The target is the CutA1 divalent ion tolerance protein from Pseudomonadota.

Target sequence: MKIYFIYSTFKNIKSAKLLASKLVKNKLAACANIIPTIYSTYIWKNKTYTDKECSMIIKTTKSRVKKAINFIKANHSYECPAITAFPISDTHKAFQKWVKDQTK

Starting minibinder: NKEEERIKEAAKKEIRKVIKELEKLLKEVEKSGLPKKWVKEKRDELEDVIKFIKKSIKNTKTAKQAVDDLELYQNYLAEFQREVKEAKQ

Predicted structure:
Amino acid sequence: MKIYFIYSTFKNIKSAKLLASKLVKNKLAACANIIPTIYSTYIWKNKTYTDKECSMIIKTTKSRVKKAINFIKANHSYECPAITAFPISDTHKAFQKWVKDQTK
Amino acid sequence: NKEEERIKEAAKKEIRKVIKELEKLLKEVEKSGLPKKWVKEKRDELEDVIKFIKKSIKNTKTAKQAVDDLELYQNYLAEFQREVKEAKQ
């Protein structure tokens, strides 16, 4: 069984927490970790910007990852949000079981 | 069944009241005269939360979902209300 992490960024912690709550309650994720402050640096129209955002690491399973991405996209405030999923190659058995149990 | 539908619709009615209270609070924040940075932050948060709740209520399928959602959204309303009250003091 493979565990998946989903990474996404959010404008504010209130909306991130609300989304995280719904993901967990709907069993689309076992948990979500919110990092309250990140700095995102990018170039737009030849100018460099650095913005404060928050980010979220969402822990789920292969069977739930597509539904979780769709849920995040549908409820995201950004028009083109970064929502990136990746499989976890290894983790200890108890955590694997717990993630599977929380997403059944 | 009729009872589950009644409970679901009653909870959704209360969620609509939460939306109205959040919208009232948004107007209060916009007219508050509080520091511009704080006002911008609260306006952004309130707008996003209101939009989320409006979308979510359309997709509510069961009475349990509606009741759980109501409790969650009431907690968010209470938190926003406390923050605005504290900022005005």

Every structure and every effect on binding described here comes from computation, with no experiment behind it.

## Candidate 1: F52L

F52L shrinks a residue on the binder's second helix that rests against target L18, L19, K22 and N75. With this change, the binder is predicted to bind more strongly, and it becomes the current lead. The leucine touches target S15 and L18, while binder K55 gains a hydrogen bond to the target K73 backbone and binder Q65 gains one to target N26. The smaller side chain may let neighbouring residues settle closer.

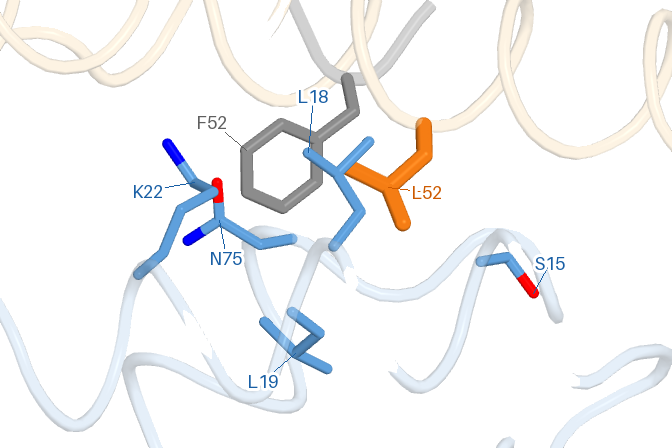
F52L, with the old side chain in gray, the new one in orange, and target S15, L18, L19, K22 and N75 in blue. These views use one predicted model apiece and draw its polar contacts as dashes; the discussion ignores those that don't recur across predictions.

## Candidate 2: Y73R

Y73R replaces a tyrosine on the binder's third helix that lies against target L18 and hydrogen bonds to target K22. The computed result is much weaker binding, so the change is dropped. No reliable bound arrangement emerges. Arginine probably covers the leucine poorly and puts positive charge beside the lysine.

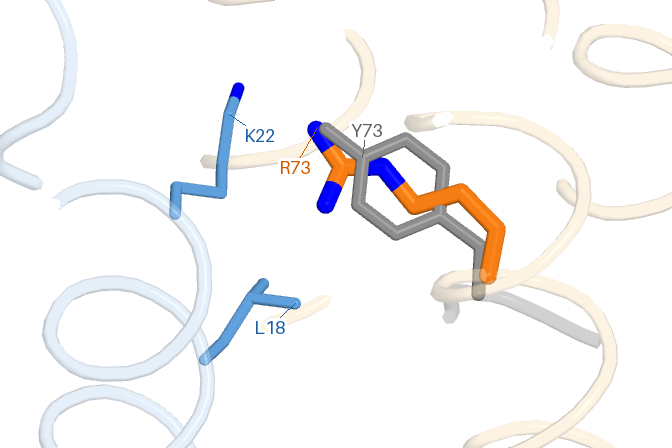
Y73R beside target L18 and K22.

## Candidate 3: D48M

D48M removes a second-helix aspartate that touches target K11 and hydrogen bonds to target N12, S15 and S77. In this variant, predicted recognition is far poorer than in the current lead. Methionine still reaches target K11, N12 and S77, but without the hydrogen bonds. This polar patch seems to need a partner that can accept them.

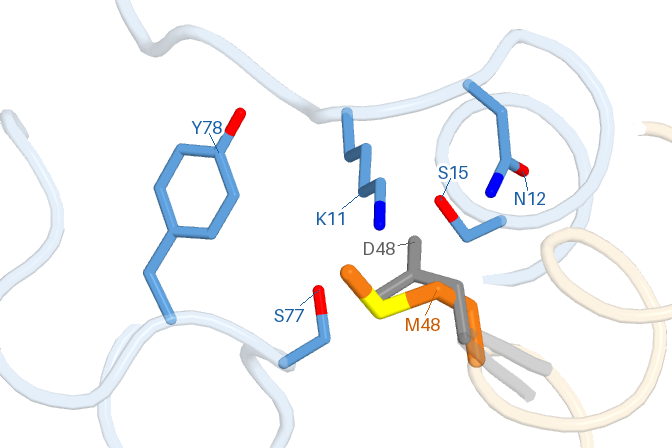
D48M among target K11, N12, S15, S77 and Y78.

## Candidate 4: K55D and Y73W

K55D reverses the charge of a second-helix lysine that touches target A74 and H76 and hydrogen bonds to the target backbone at K73 and H76. Y73W enlarges the ring beside target L18 and K22. Changed this way, the binder is expected to bind much less strongly.

Binder D55 touches only target N75, W73 lies against target L18 and K22 without the hydrogen bond, and binder D48 loses its bond to target N12. Aspartate cannot donate to backbone carbonyls, and tryptophan may be too bulky, but their effects cannot be separated.

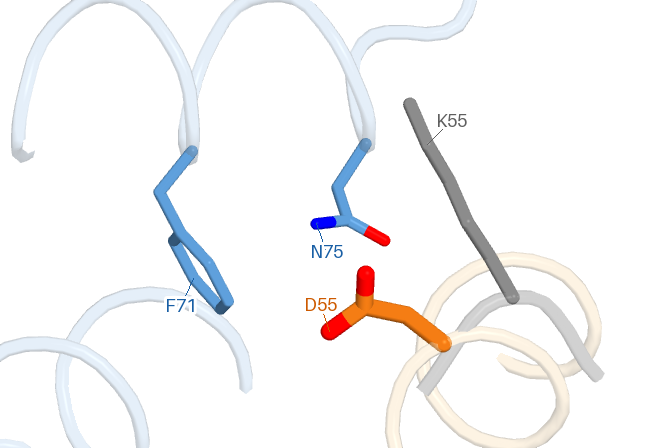
K55D near target F71 and N75, with the old binder laid onto the new pose.

## Candidate 5: E83D

E83D shortens a third-helix glutamate that forms a salt bridge with target K14. The calculation gives weaker binding, and the binder keeps E83. Aspartate still makes the salt bridge, so the contacts do not explain the loss, though shorter reach might worsen the geometry.

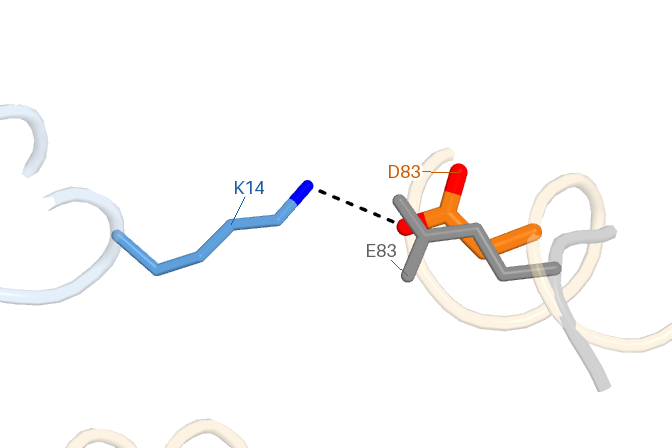
E83D beside target K14.

## Candidate 6: K55N

K55N puts a short, neutral amide in place of the lysine bonded to the target backbone at K73 and H76. Modelled recognition is about equal to that of the current lead, which stays. Asparagine only grazes target A74, N75 and H76, suggesting that the lysine's hydrogen bonds add little overall.

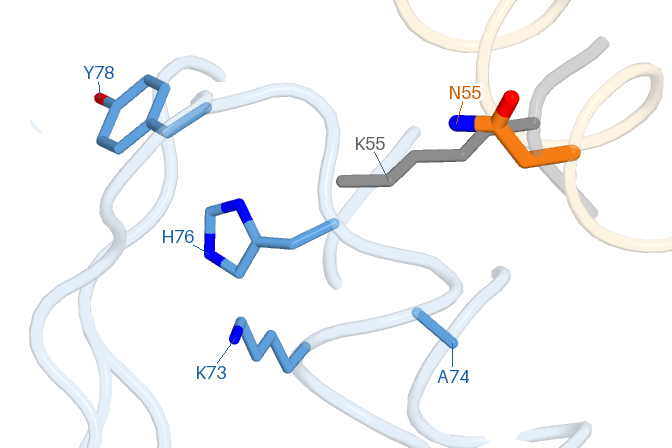
K55N near target K73, A74, H76 and Y78.

## Candidate 7: L70A and Y76Q

Both changes sit on the binder's third helix. L70 has no consistent target contact, while Y76 lies against target K14 and L18 and hydrogen bonds to their backbone. With L70A and Y76Q, the binder is predicted to bind more strongly, and both are carried forward.

Binder A70 remains out of steady contact, and Q76 still touches target K14 and L18 without the backbone bonds. Binder D48 now rests against target N12, and binder V49 against target L18. Removing the ring may let the second helix seat better, although an indirect effect of L70A is also possible.

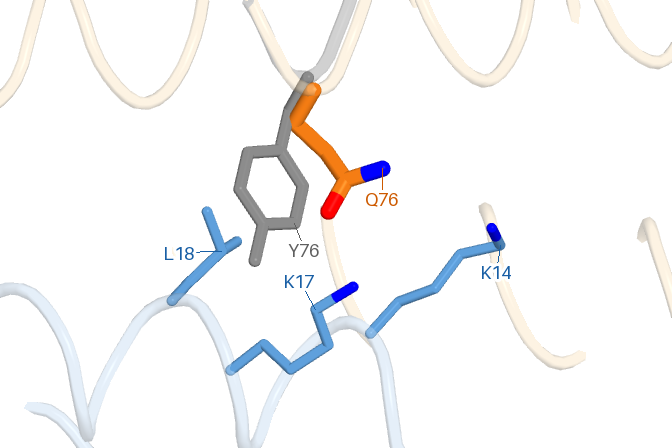
Y76Q beside target K14, K17 and L18.

## Candidate 8: E45Y

E45Y replaces a second-helix glutamate in contact with target N12 and K14. Computed binding is far weaker, and the complex cannot be placed with confidence. A bulky, neutral ring probably fits badly here and gives up the attraction to the lysine.

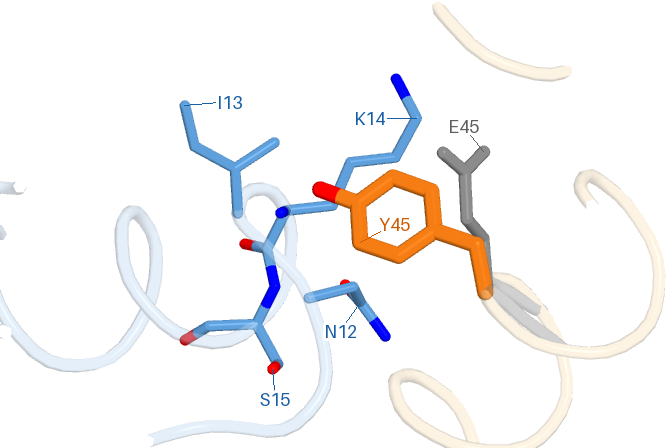
E45Y laid onto the earlier design's pose, near target N12, I13, K14 and S15.

## Candidate 9: K55N

K55N now goes into the current lead, where the lysine bonds to the target backbone at Y78 as well as K73 and H76. Predicted recognition is again essentially level, so binder K55 stays. Asparagine keeps a hydrogen bond to the target H76 backbone. Neither length nor positive charge appears essential here.

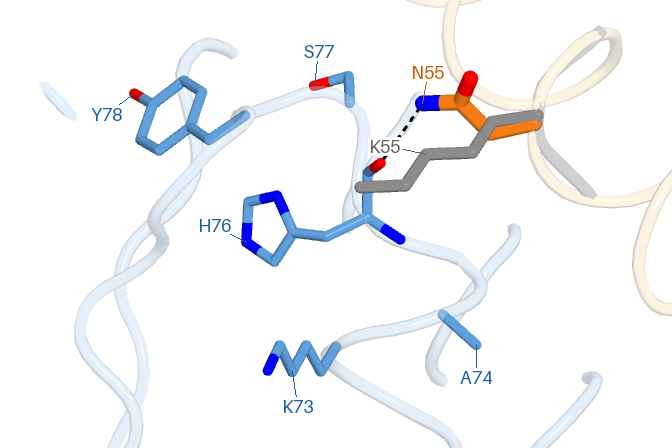
K55N alongside target K73, A74, H76, S77 and Y78.

## Candidate 10: Q76M

Q76M swaps the glutamine touching target K14 and L18 for a nonpolar side chain of similar size. This binder is expected to bind about as strongly, and the glutamine is retained. Methionine touches the same residues, while binder D48 stops packing against target N12 and binder V49 against target S15. Extra hydrophobicity seems to bring no net benefit.

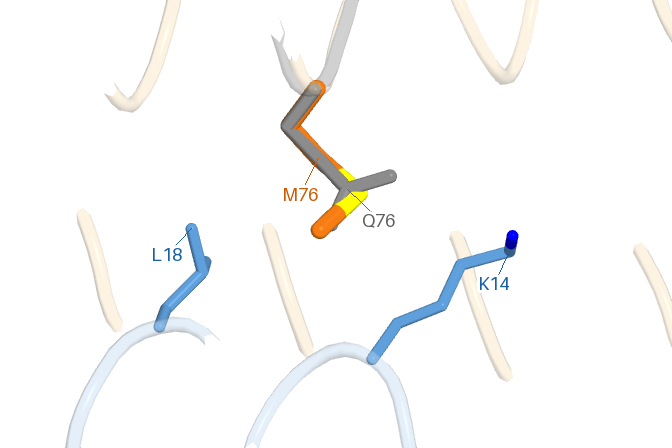
Q76M beside target K14 and L18.

## Candidate 11: L52F

L52F restores the original phenylalanine where leucine touches target S15 and L18. The computed result is tighter binding, making this the current lead. The ring keeps those contacts and extends to target L19, K22 and N75, although binder K55 loses its bond to the target Y78 backbone.

This reverses the preference in candidate 1, and only L70A and Y76Q distinguish the two backgrounds. Binder positions 52 and 76 both touch target L18, so a plausible reading is that phenylalanine fits better once the tyrosine is gone.

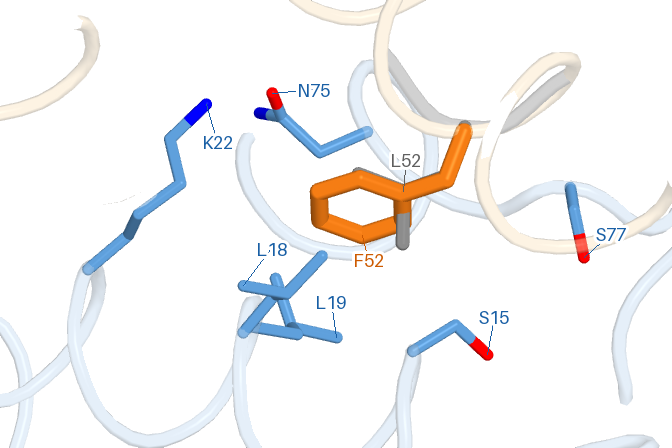
L52F among target S15, L18, L19, K22, N75 and S77.

## Candidate 12: E45D, K51Q and Y73F

E45D shortens the acid against target K14, K51Q neutralizes a second-helix lysine touching target S77, and Y73F removes the hydroxyl bonded to target K22. In this variant, predicted recognition improves over the current lead, and all three changes are kept.

Binder D45 still touches target K14 and adds a hydrogen bond to target N12. Binder Q51 has no lasting contact, and F73 stays against target L18. Binder D48 gives up its bonds to target N12 and S77 and gains one to the target S15 backbone. The rearranged polar network may help, but no single change can take the credit.

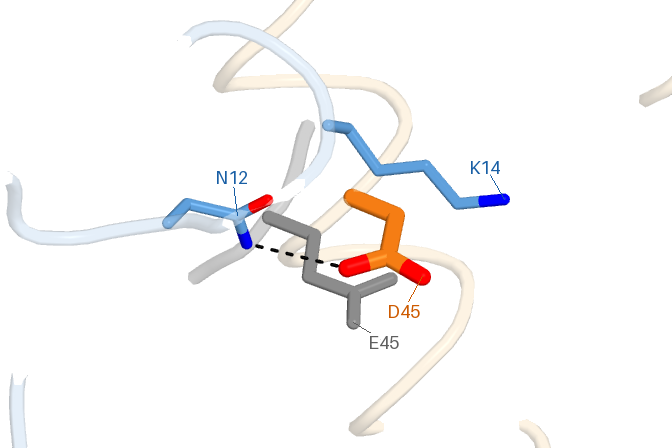
E45D beside target N12 and K14.

## Candidate 13: Q76K

Q76K introduces positive charge where glutamine rests against target L18. With it, the binder is predicted to bind far less strongly. The lysine makes no stable target contact, and binder E79 loses its salt bridge with target K14. The new charge may repel K14 or compete with it for the glutamate.

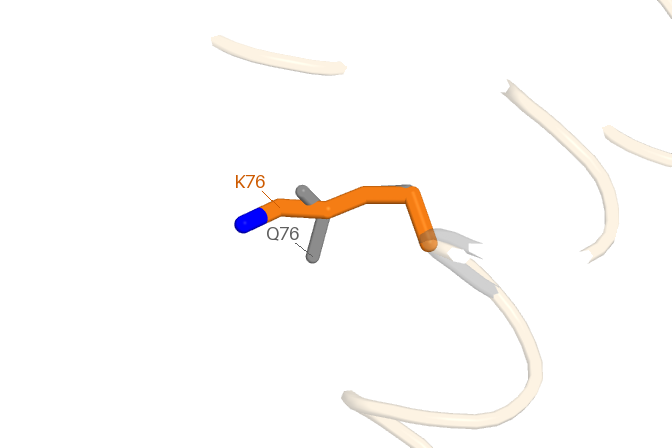
Q76K, with the old binder laid onto the new pose.

## Candidate 14: R43K, D45E and Q76Y

R43K alters a second-helix residue with no regular target contact. D45E lengthens the acid that meets target N12 and K14, and Q76Y returns tyrosine to the spot against target L18. The calculation gives much weaker binding, and none is kept.

Binder E45 forms a salt bridge with target K14 and binder Y76 bonds to the target L18 backbone. However, binder D48 loses its hydrogen bonds to target S15, bonding to target N12 instead. The result fits the idea that rings at binder positions 52 and 76 work poorly together, without isolating it.

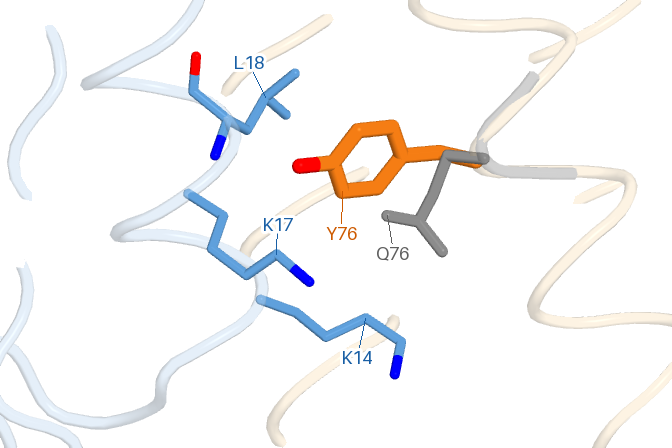
Q76Y beside target K14, K17 and L18.

## Candidate 15: D45T and F73Y

D45T removes the acid that bonds to target N12 and touches target K14, while F73Y adds a hydroxyl to the ring on target L18. Modelled recognition is poorer than in the current lead. Threonine only brushes target K14 and lacks the bond to N12, while tyrosine regains its bond to target K22. Losing the acid is a reasonable suspect, though the hydroxyl could contribute.

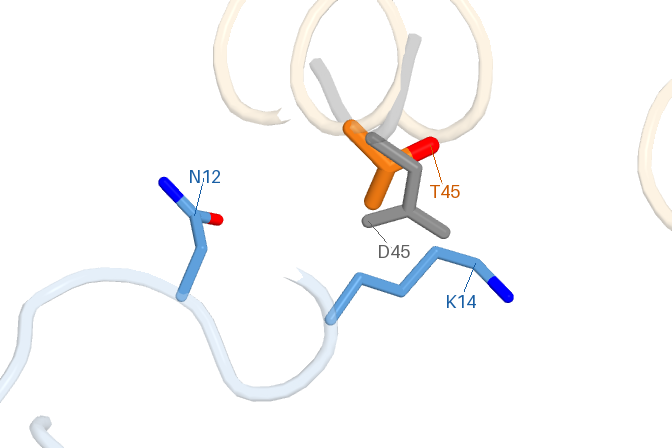
D45T near target N12 and K14.

## Candidate 16: F52Y

F52Y adds a hydroxyl to the ring nestled among target S15, L18, L19 and K22. So changed, the binder is expected to bind much less strongly. Tyrosine keeps those contacts and reaches target N75, which binder K55 no longer touches. That hardly explains so large a loss, but burying a hydroxyl without a hydrogen-bond partner could.

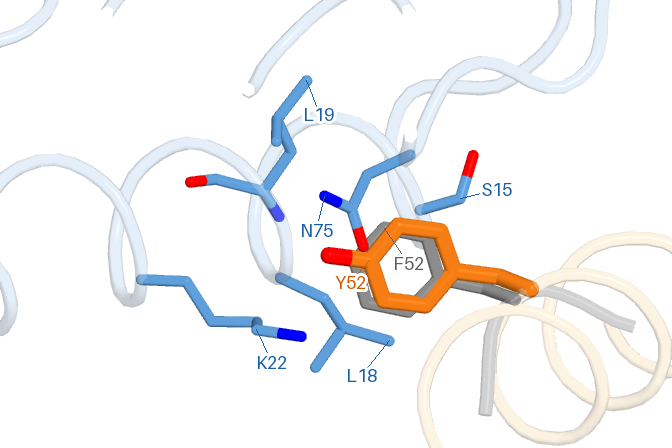
F52Y among target S15, L18, L19, K22 and N75.

## Candidate 17: Q76S

Q76S trims the glutamine lying against target L18. Computed binding is essentially unaltered, and the current lead stands. Serine scarcely reaches that leucine, while binder F52 picks up contact with target N75. Since glutamine, methionine and serine behave similarly, avoiding bulk and positive charge may matter more here than making contact.

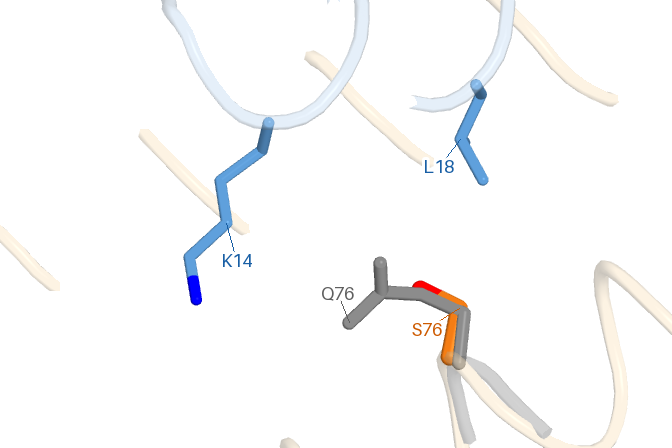
Q76S near target K14 and L18.

## Candidate 18: D45N, N59D and F80Y

D45N neutralizes the acid beside target N12 and K14. N59D charges a second-helix asparagine bonded to the target A74 backbone, and F80Y adds a hydroxyl to a third-helix ring against target K14. Predicted recognition is far poorer than in the current lead, with no dependable model of the complex. Lost attraction to the lysine, a lost hydrogen-bond donor or a poorly accommodated hydroxyl could each be responsible.

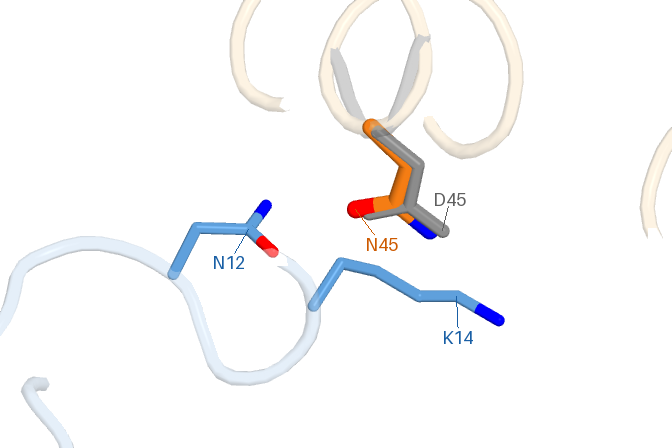
D45N laid onto the earlier design's pose, near target N12 and K14.

## What the predictions favor

The overall best is candidate 12, which differs from the start by E45D, K51Q, L70A, Y73F and Y76Q and is predicted to bind far more strongly.

Final sequence: NKEEERIKEAAKKEIRKVIKELEKLLKEVEKSGLPKKWVKEKRDDLEDVIQFIKKSIKNTKTAKQAVDDAELFQNQLAEFQREVKEAKQ

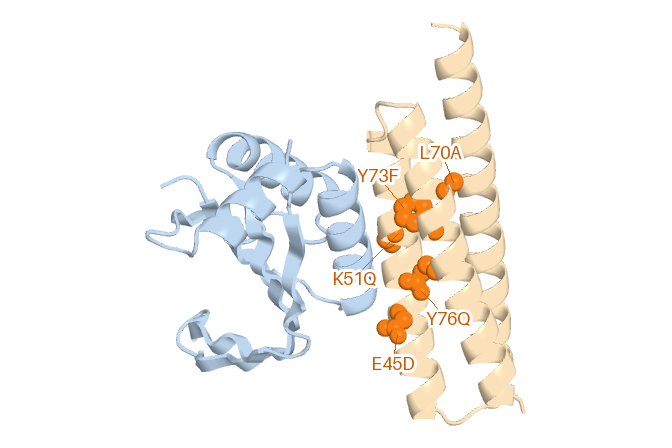
The final complex, with the target in pale blue, the binder in pale orange, and side chains that differ from the start as orange spheres.

The predictions favor a nonpolar centre around target L18, supplied by binder V49, F52, L72 and F73. Binder position 76 does best with a neutral side chain of modest size, such as glutamine, methionine or serine. With A70 and Q76 in place, binder position 52 prefers phenylalanine to leucine.

Around that centre, the favored design has acids facing the target's lysines and polar groups. Binder D45 and D48 hydrogen bond to target N12 and S15, respectively. Binder E79 and E83 pair with target K14, which binder F80 also covers, and glutamate does better than aspartate at 83. Binder D69 pairs with target K22, while binder position 55 accepts either lysine or asparagine.

On the binder, the predictions argue against positive charge at 73 or 76, tyrosine at 45 or 52, and a nonpolar replacement such as methionine at 48. Tyrosine at 76 alongside F52 also looks unfavorable, though that evidence comes from combined changes.